Designing an antibody against a Nonomuraea AMP-binding enzyme C-terminal domain-containing protein

How does an antibody cover a surface that is greasy in places and charged in others? This site on the AMP-binding enzyme C-terminal domain-containing protein from Nonomuraea mixes hydrophobic side chains, exposed backbone, acids and bases. Polar groups that lose their water on burial need new partners.

Target: MVIQLTMRQAHGLPLPASPVDGIRIMALLPAGWHKDLAQATGAIVIRVRPDEPLTSAQVGERVREILASPEVDRWELVGCHRLVTRNAREDDR

Starting antibody Fv: VH: QVQLVQSGAEVKKPGASVKVSCKAFGYTFTSYRIHWVRQAPGQGLEWVGWINPNSGYTNYAQKFQGRVTMTRDTSISTAYMELSRLRSDDTAVYYCAREYLPASTLDIWGQGTMVTVSS VL: DIQMTQSPSSVSASVGDRVTIACRASESISLELNWYQQRPGKAPQLLIYAATRLHSGVPSRFSGSGSGTDFTLTINSLQPEDFATYYCQQYDSSPLTFGGGTKLEIK

Predicted structure:
Amino acid sequence: MVIQLTMRQAHGLPLPASPVDGIRIMALLPAGWHKDLAQATGAIVIRVRPDEPLTSAQVGERVREILASPEVDRWELVGCHRLVTRNAREDDR
Amino acid sequence: QVQLVQSGAEVKKPGASVKVSCKAFGYTFTSYRIHWVRQAPGQGLEWVGWINPNSGYTNYAQKFQGRVTMTRDTSISTAYMELSRLRSDDTAVYYCAREYLPASTLDIWGQGTMVTVSS
Amino acid sequence: DIQMTQSPSSVSASVGDRVTIACRASESISLELNWYQQRPGKAPQLLIYAATRLHSGVPSRFSGSGSGTDFTLTINSLQPEDFATYYCQQYDSSPLTFGGGTKLEIK
Repeated sequence: MVIQLTMRQAHGLPLPASPVDGIRIMALLPAGWHKDLAQATGAIVIRVRPDEPLTSAQVGERVREILASPEVDRWELVGCHRLVTRNAREDDR
Repeated sequence: QVQLVQSGAEVKKPGASVKVSCKAFGYTFTSYRIHWVRQAPGQGLEWVGWINPNSGYTNYAQKFQGRVTMTRDTSISTAYMELSRLRSDDTAVYYCAREYLPASTLDIWGQGTMVTVSS
Repeated sequence: DIQMTQSPSSVSASVGDRVTIACRASESISLELNWYQQRPGKAPQLLIYAATRLHSGVPSRFSGSGSGTDFTLTINSLQPEDFATYYCQQYDSSPLTFGGGTKLEIK
């Protein structure tokens, strides 16, 4: 199961010029999750596969708690959706 | 105050089982995974596994698969680790620790439970 | 499994010294590394997470650096309470693994 996370800056903050914040968010995600930084400028898009059975709502709740961290609290979770499976082998990765 | 309080020391014979408890205080028990980590006398830290107290889902290190069972009772905010078919090299202090969501850090540890396995 | 190698295994130092402890992962773990301090007879305590971030309440004399496979914990101006064993721990993949530890002793 792959879940796509979409994050945007909170209002009034400058647009990011580098992928540093995406990399920071990736390092704060839970242990054992497979993680892929799909977009690092403008919005940040990360695709995750949790290492336990979680709903997209549960994943979203954990990510919002992580985004409360001071180093990344300029970012707001605006999308948290399960991706439709077309190839189970690729989704397992 | 946030803390984890573990059950007391155990002395067991080879082949027996032990069940260690870990009671959580001062936070929402079901919100964070509980890890178990052991330390043989004079040795380093070894990860045993974790339990998600909300779902009961578990993940064990391969070394312990088939011998360890982690459970919880959410009504008393308590996690348990049971290790069966004990042998002398299972002698260790067993810690429970709470996983903090950013970076999966083990931010709060129990005081440890010494388990001694001897004939 | 990702193996974590710490060096040195022990170090003797005096109050006021600067100490550097190394941790190497057997494969890249990006920034997914934590550091713990364990005082004798006590449970480990979190010092640093995500390779470089100080946990709440940790003195600024502690710092972490590195990414990929090579990581460093630095303690500036050692204090008496810093004499302990230090462990790195990766959380990139299961099973979670710790380094063998570095014992910091008073000289």

All structures and outcomes here are computed predictions, not measurements. HC and LC mark the antibody's heavy and light chains, each numbered sequentially, and unmarked residues belong to the target. Each candidate is compared with the parent, the best design so far.

Q: What follows from HC arginine 33 to tyrosine, HC asparagine 54 to aspartate and LC leucine 96 to tryptophan? The arginine salt-bridges Asp51 and Glu52 and hydrogen-bonds Ala31, which the leucine grazes.

A: The candidate ranks far lower, with no reliable pose. Leaving both acids without their positive partner probably contributes.

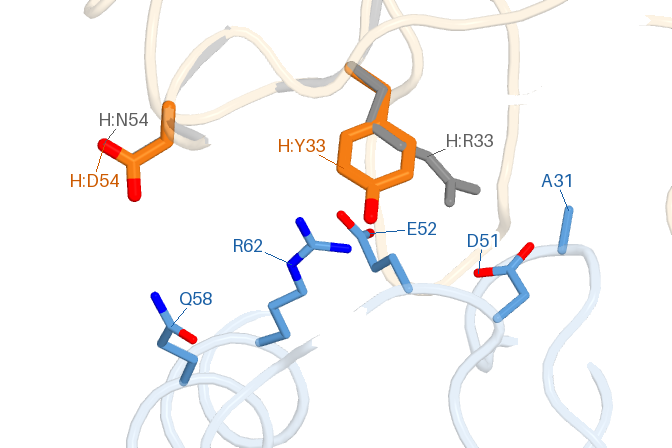
HC arginine 33 to tyrosine and asparagine 54 to aspartate, overlaid near Asp51 and Glu52, with old side chains gray, new ones orange and the target blue. Dashes in these pictures mark polar contacts in a single prediction; a bond that most other predictions lack is treated as absent in the text.

Q: What about HC asparagine 54 to tyrosine and HC alanine 103 to valine? Only the alanine makes steady contact, resting on Leu28 and bonding backbone to backbone.

A: Predicted affinity is much lower, and placement is uncertain. Branched valine may crowd that close backbone approach.

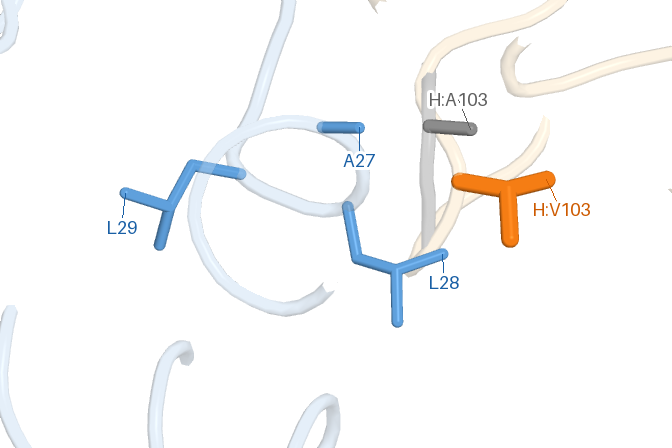
HC alanine 103 to valine beside Ala27, Leu28 and Leu29.

Q: How do HC tyrosine 32 to arginine, LC alanine 51 to threonine and LC arginine 53 to tyrosine fare? The old tyrosine skims Glu65, the alanine has no partner, and the old arginine pairs with Glu71 near positive Arg24.

A: This candidate ranks higher and becomes the parent. HC Arg32 salt-bridges Glu65, LC Tyr53 lies against Leu28 and Glu71, and LC Thr51 stays clear. Better charge matching and hydrophobic cover plausibly outweigh contacts lost elsewhere.

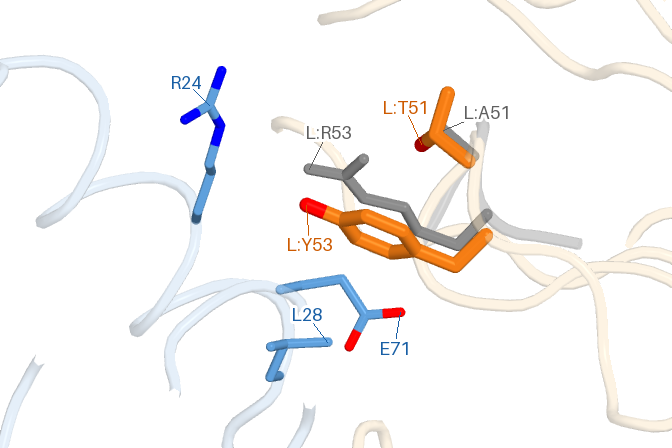
LC arginine 53 to tyrosine and alanine 51 to threonine, with Arg24, Leu28 and Glu71.

Q: And HC arginine 33 to tyrosine with HC serine 104 to leucine? The arginine holds Asp51 and Glu52, while the serine nestles against Pro30 and bonds to Ala31's backbone.

A: The pair is predicted to diminish binding sharply, and no dependable pose emerges. Lost charge pairing or crowding could be responsible.

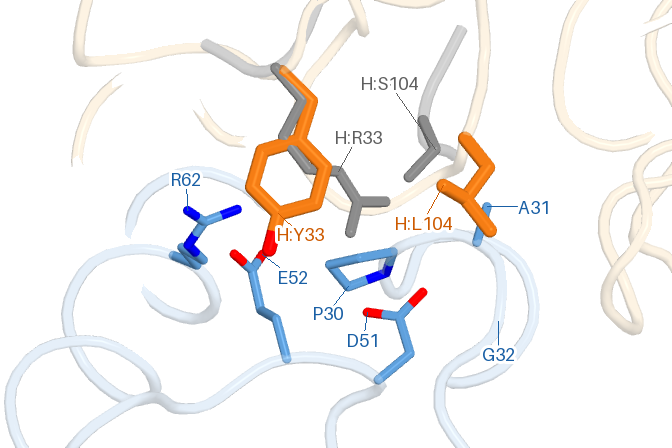
HC arginine 33 to tyrosine and serine 104 to leucine, overlaid near Ala31, Asp51 and Glu52.

Q: What comes of HC asparagine 54 to aspartate and LC aspartate 92 to phenylalanine? The first position lacks steady contact, and the second brushes Gly32.

A: Predicted affinity is higher, so both carry forward. The contacts are unchanged and do not explain the gain.

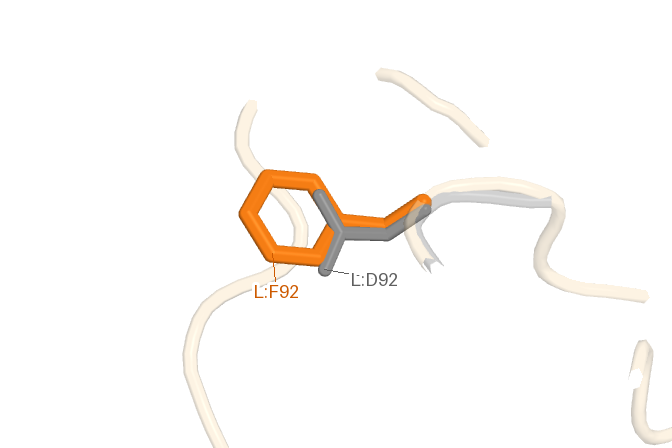
LC aspartate 92 to phenylalanine.

Q: What about HC arginine 32 to lysine, HC leucine 101 to glutamate and LC tyrosine 91 to alanine? The arginine pairs with Glu65, the leucine meets Arg62, Glu65 and Ile66, and the tyrosine engages Ala27, Ala31 and Gly32.

A: The result ranks far lower. HC Lys32 loses the bridge, HC Glu101 sits near like-charged Glu65, and LC Ala91 hardly reaches the target. Each could hurt.

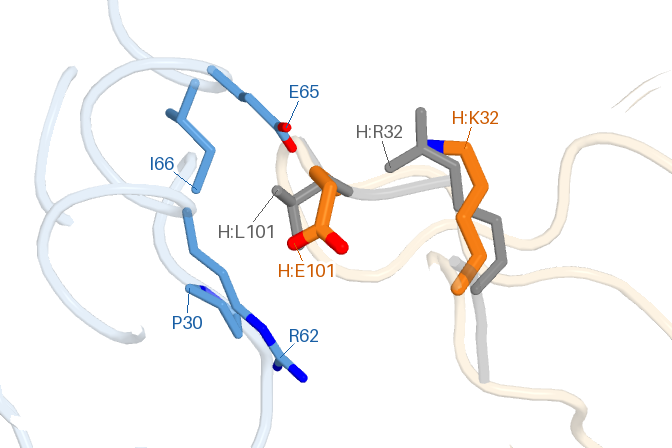
HC leucine 101 to glutamate and arginine 32 to lysine, with Arg62, Glu65 and Ile66.

Q: How do HC arginine 32 to tyrosine, HC serine 104 to threonine and LC phenylalanine 92 to aspartate compare? The old residues meet Glu65, the Pro30–Ala31 loop and, faintly, Gly32.

A: They are predicted to diminish binding greatly. The antibody adopts another pose, with HC Thr104 against Arg93, suggesting that the original fit is disrupted.

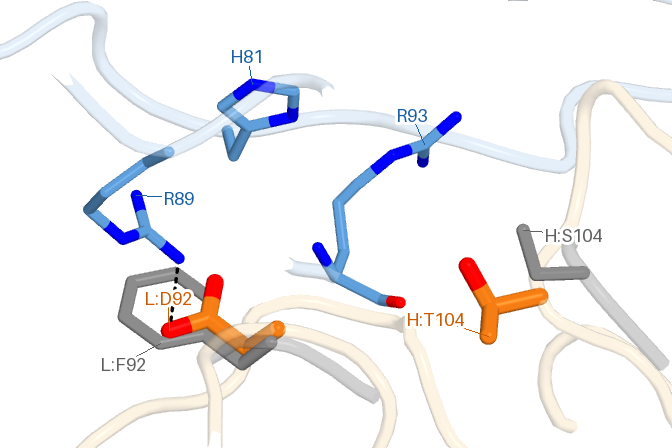
HC serine 104 to threonine and LC phenylalanine 92 to aspartate, overlaid in the candidate's pose near His81 and Arg93.

Q: What happens with HC serine 104 to arginine, LC leucine 31 to phenylalanine and LC alanine 50 to lysine? The serine bonds to Ala31, the leucine covers Ile23 and Ala27, and the alanine grazes Ala27 and Leu28.

A: Predicted affinity is far lower, without a credible pose. These larger side chains may simply lack room.

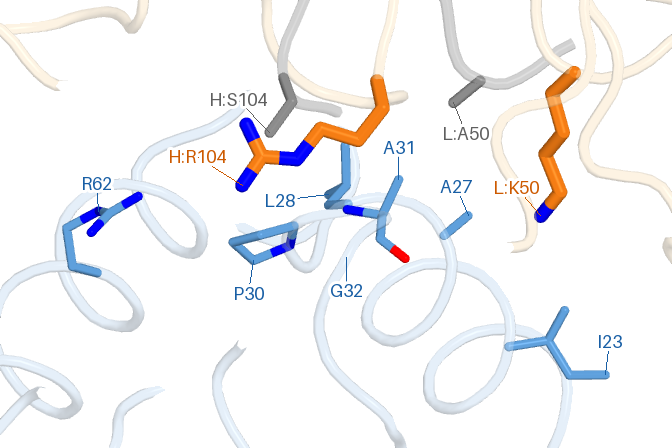
HC serine 104 to arginine and LC alanine 50 to lysine, with Ala27, Leu28 and Ala31.

Q: And HC arginine 32 to lysine, HC tyrosine 57 to asparagine and HC leucine 101 to tryptophan? The arginine bridges to Glu65, the tyrosine covers Glu52 and Pro53, and the leucine leans on Arg62, Glu65 and Ile66.

A: This ranks much lower. The pose shifts, and although HC Lys32 keeps the bridge, HC Asn57 makes only glancing contact and HC Trp101 loses Glu65. Poorer shape matching seems likely.

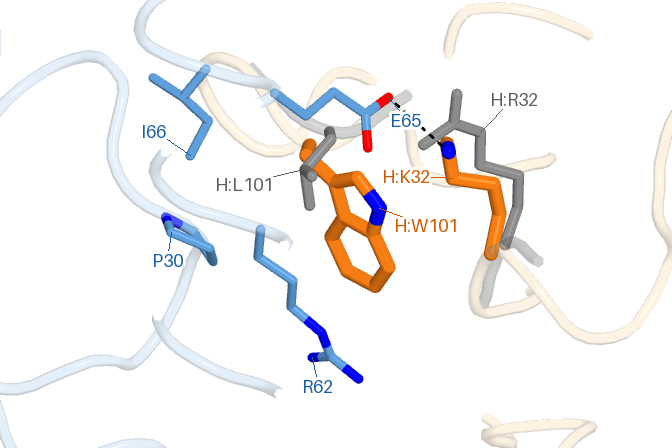
HC leucine 101 to tryptophan and arginine 32 to lysine, with Arg62, Glu65 and Ile66.

Q: What about HC aspartate 107 to arginine, LC serine 93 to threonine and LC serine 94 to tyrosine? None of the old residues steadily contacts the target.

A: The replacements are predicted to boost binding, giving a new parent. Only LC Tyr94 reaches across, covering Ala31, Gly32 and Asp51 and hydrogen-bonding to Asp51 and Ala31's backbone. That may explain the gain, though its effect is not isolated.

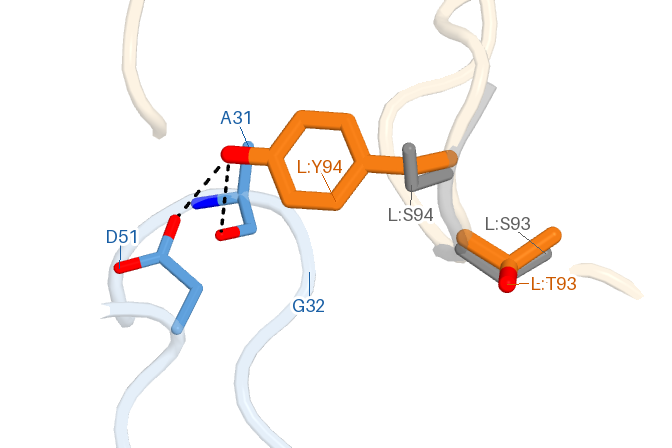
LC serine 94 to tyrosine and serine 93 to threonine, with Ala31, Gly32 and Asp51.

Q: How do HC arginine 33 to phenylalanine, LC glutamate 32 to tryptophan and LC tyrosine 53 to asparagine fare? The arginine pairs with Asp51 and Glu52, the glutamate with Lys35, and the tyrosine covers Leu28 and Glu71.

A: They rank far lower, with no trustworthy placement. Stripping salt bridges from both chains is a plausible cause.

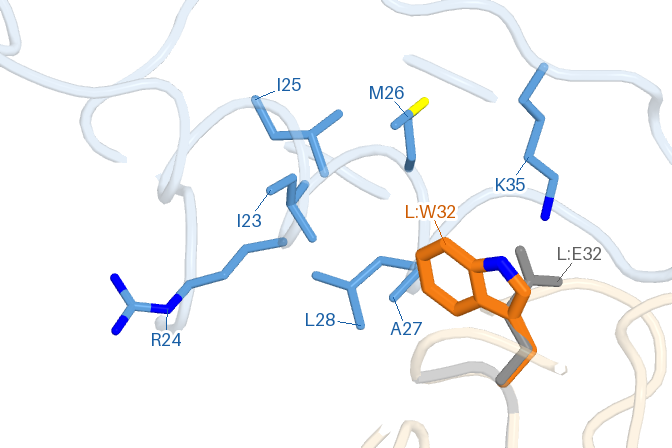
LC glutamate 32 to tryptophan, overlaid near Met26, Ala27 and Lys35.

Q: What follows from HC leucine 101 to isoleucine and LC tyrosine 53 to arginine? The leucine now touches Pro30, Arg62, Glu65 and Ile66, and the tyrosine Leu28 and Glu71.

A: Predicted affinity is much lower. HC Ile101 keeps only Arg62 and Ile66. LC Arg53 bridges to Glu71 but approaches Arg24, while LC Tyr49 loses Glu71. The new bridge apparently cannot repay these costs.

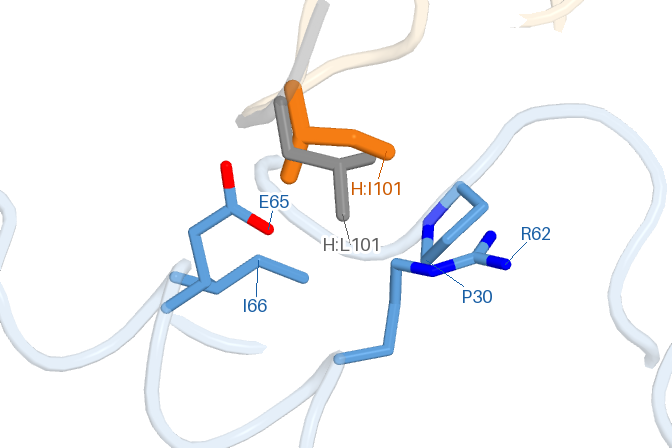
HC leucine 101 to isoleucine among Pro30, Arg62, Glu65 and Ile66.

Q: And HC serine 55 to lysine, HC serine 104 to lysine and LC tyrosine 94 to threonine? The first serine skims Glu52, the second bonds to Ala31, and the tyrosine bonds to Ala31 and Asp51.

A: The candidate ranks far lower, its pose unresolved. Disturbing both partners of Ala31 may be the trouble.

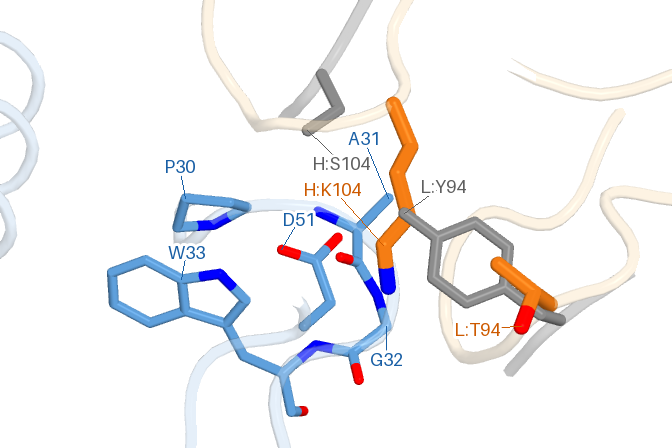
LC tyrosine 94 to threonine and HC serine 104 to lysine, overlaid near Ala31 and Asp51.

Q: What comes of HC arginine 33 to lysine, LC phenylalanine 92 to aspartate and LC threonine 93 to serine? The arginine holds Asp51 and Glu52, the phenylalanine brushes Gly32, and the threonine has no partner.

A: Predicted affinity is about the same, and the parent stays. HC Lys33 bridges both acids, suggesting that positive charge is what matters there.

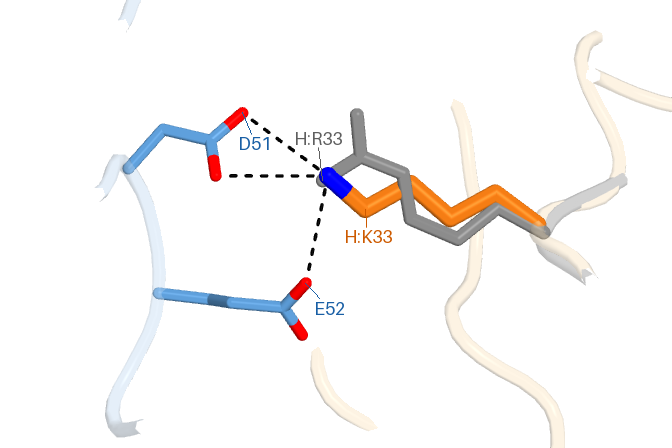
HC arginine 33 to lysine facing Asp51 and Glu52.

Q: What about LC tyrosine 53 to arginine, LC phenylalanine 92 to aspartate and LC tyrosine 94 to serine? The first ring covers Leu28 and Glu71, the second grazes Gly32, and the third spans Ala31, Gly32 and Asp51.

A: This ranks lower. LC Arg53 again pairs with Glu71 near Arg24, LC Tyr49 loses Glu71, and LC Ser94 scarcely reaches Asp51. The missing tyrosine contacts probably matter.

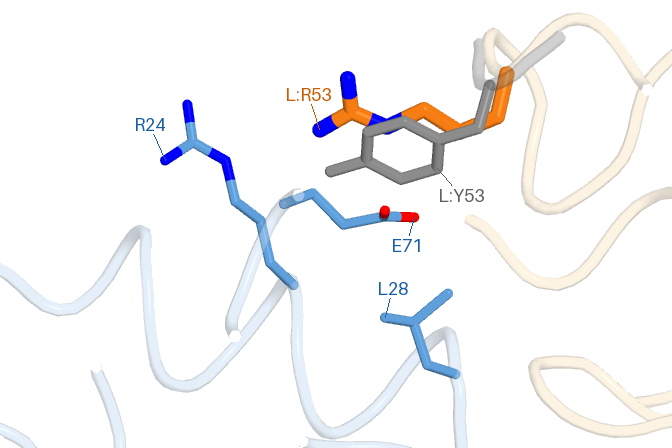
LC tyrosine 53 to arginine, with Arg24, Leu28 and Glu71.

Q: How do HC serine 104 to glycine, LC glutamate 32 to tyrosine and LC threonine 52 to serine compare? The old serine bonds to Ala31, the glutamate pairs with Lys35, and the threonine stays clear.

A: They are predicted to diminish binding severely. LC Tyr32 hydrogen-bonds to Met26 and Lys35, but HC Gly104 only grazes Ala31 and HC Leu101 loses Pro30 and Arg62. The gains seemingly cannot offset these losses and the missing salt bridge.

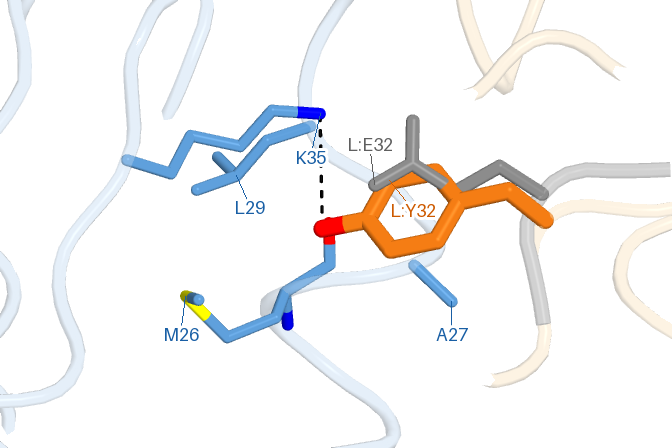
LC glutamate 32 to tyrosine, with Met26, Ala27 and Lys35.

Q: What happens with HC arginine 33 to lysine, LC tyrosine 53 to asparagine and LC tyrosine 91 to tryptophan? The arginine holds Asp51 and Glu52, the first tyrosine covers Leu28 and Glu71, and the second bonds to backbone at Ala27 and Gly32.

A: The candidate ranks far lower. HC Lys33 keeps its bridges and is tolerated earlier, so suspicion falls on LC Asn53, which leaves Leu28, and LC Trp91, which packs without those hydrogen bonds.

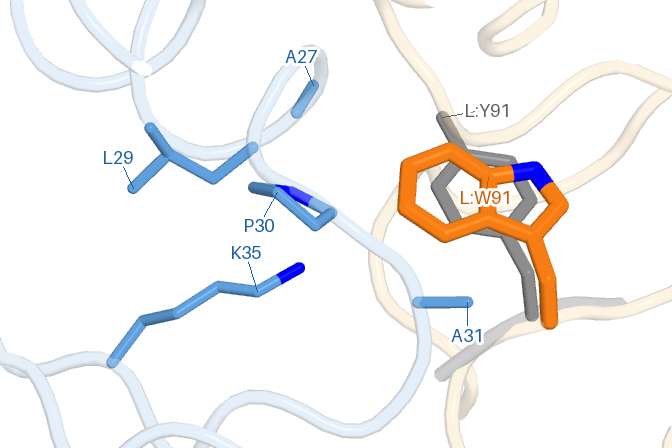
LC tyrosine 91 to tryptophan, with Ala27, Pro30 and Ala31.

The best design is the parent that introduces LC Tyr94. It ranks far higher than the start, has a confidently predicted interface, and carries HC Arg32, Asp54 and Arg107 plus LC Thr51, Tyr53, Phe92, Thr93 and Tyr94.

Final design: VH: QVQLVQSGAEVKKPGASVKVSCKAFGYTFTSRRIHWVRQAPGQGLEWVGWINPDSGYTNYAQKFQGRVTMTRDTSISTAYMELSRLRSDDTAVYYCAREYLPASTLRIWGQGTMVTVSS VL: DIQMTQSPSSVSASVGDRVTIACRASESISLELNWYQQRPGKAPQLLIYATTYLHSGVPSRFSGSGSGTDFTLTINSLQPEDFATYYCQQYFTYPLTFGGGTKLEIK

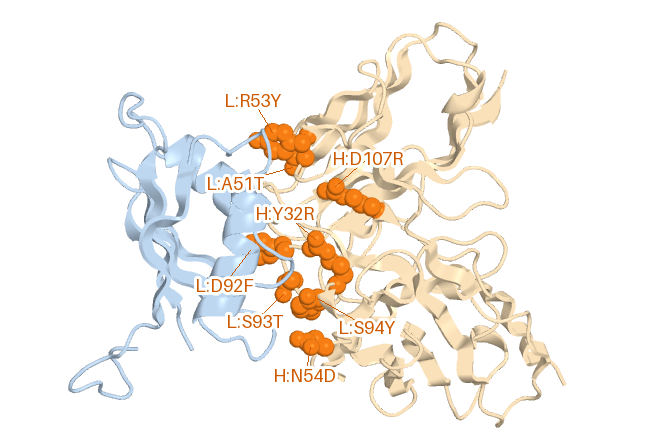
The final complex, with the target pale blue, the antibody pale orange and changed side chains as orange spheres.

The predictions favor matched charges around a snugly held loop: arginine or lysine at HC 33 for Asp51 and Glu52, arginine at HC 32 for Glu65, and glutamate at LC 32 for Lys35. They favor small residues against the loop, HC Ala103 and Ser104, and leucine at HC 101 against the neighboring helix. Tyrosines supply packing at HC 57 and LC 53, and add hydrogen bonds at LC 49, 91 and 94.

Because the replacements come in groups, these preferences are inferences. The predictions argue against bulk at HC 103 and 104, neutralizing the salt bridges, and placing like charges beside Arg24 or Glu65.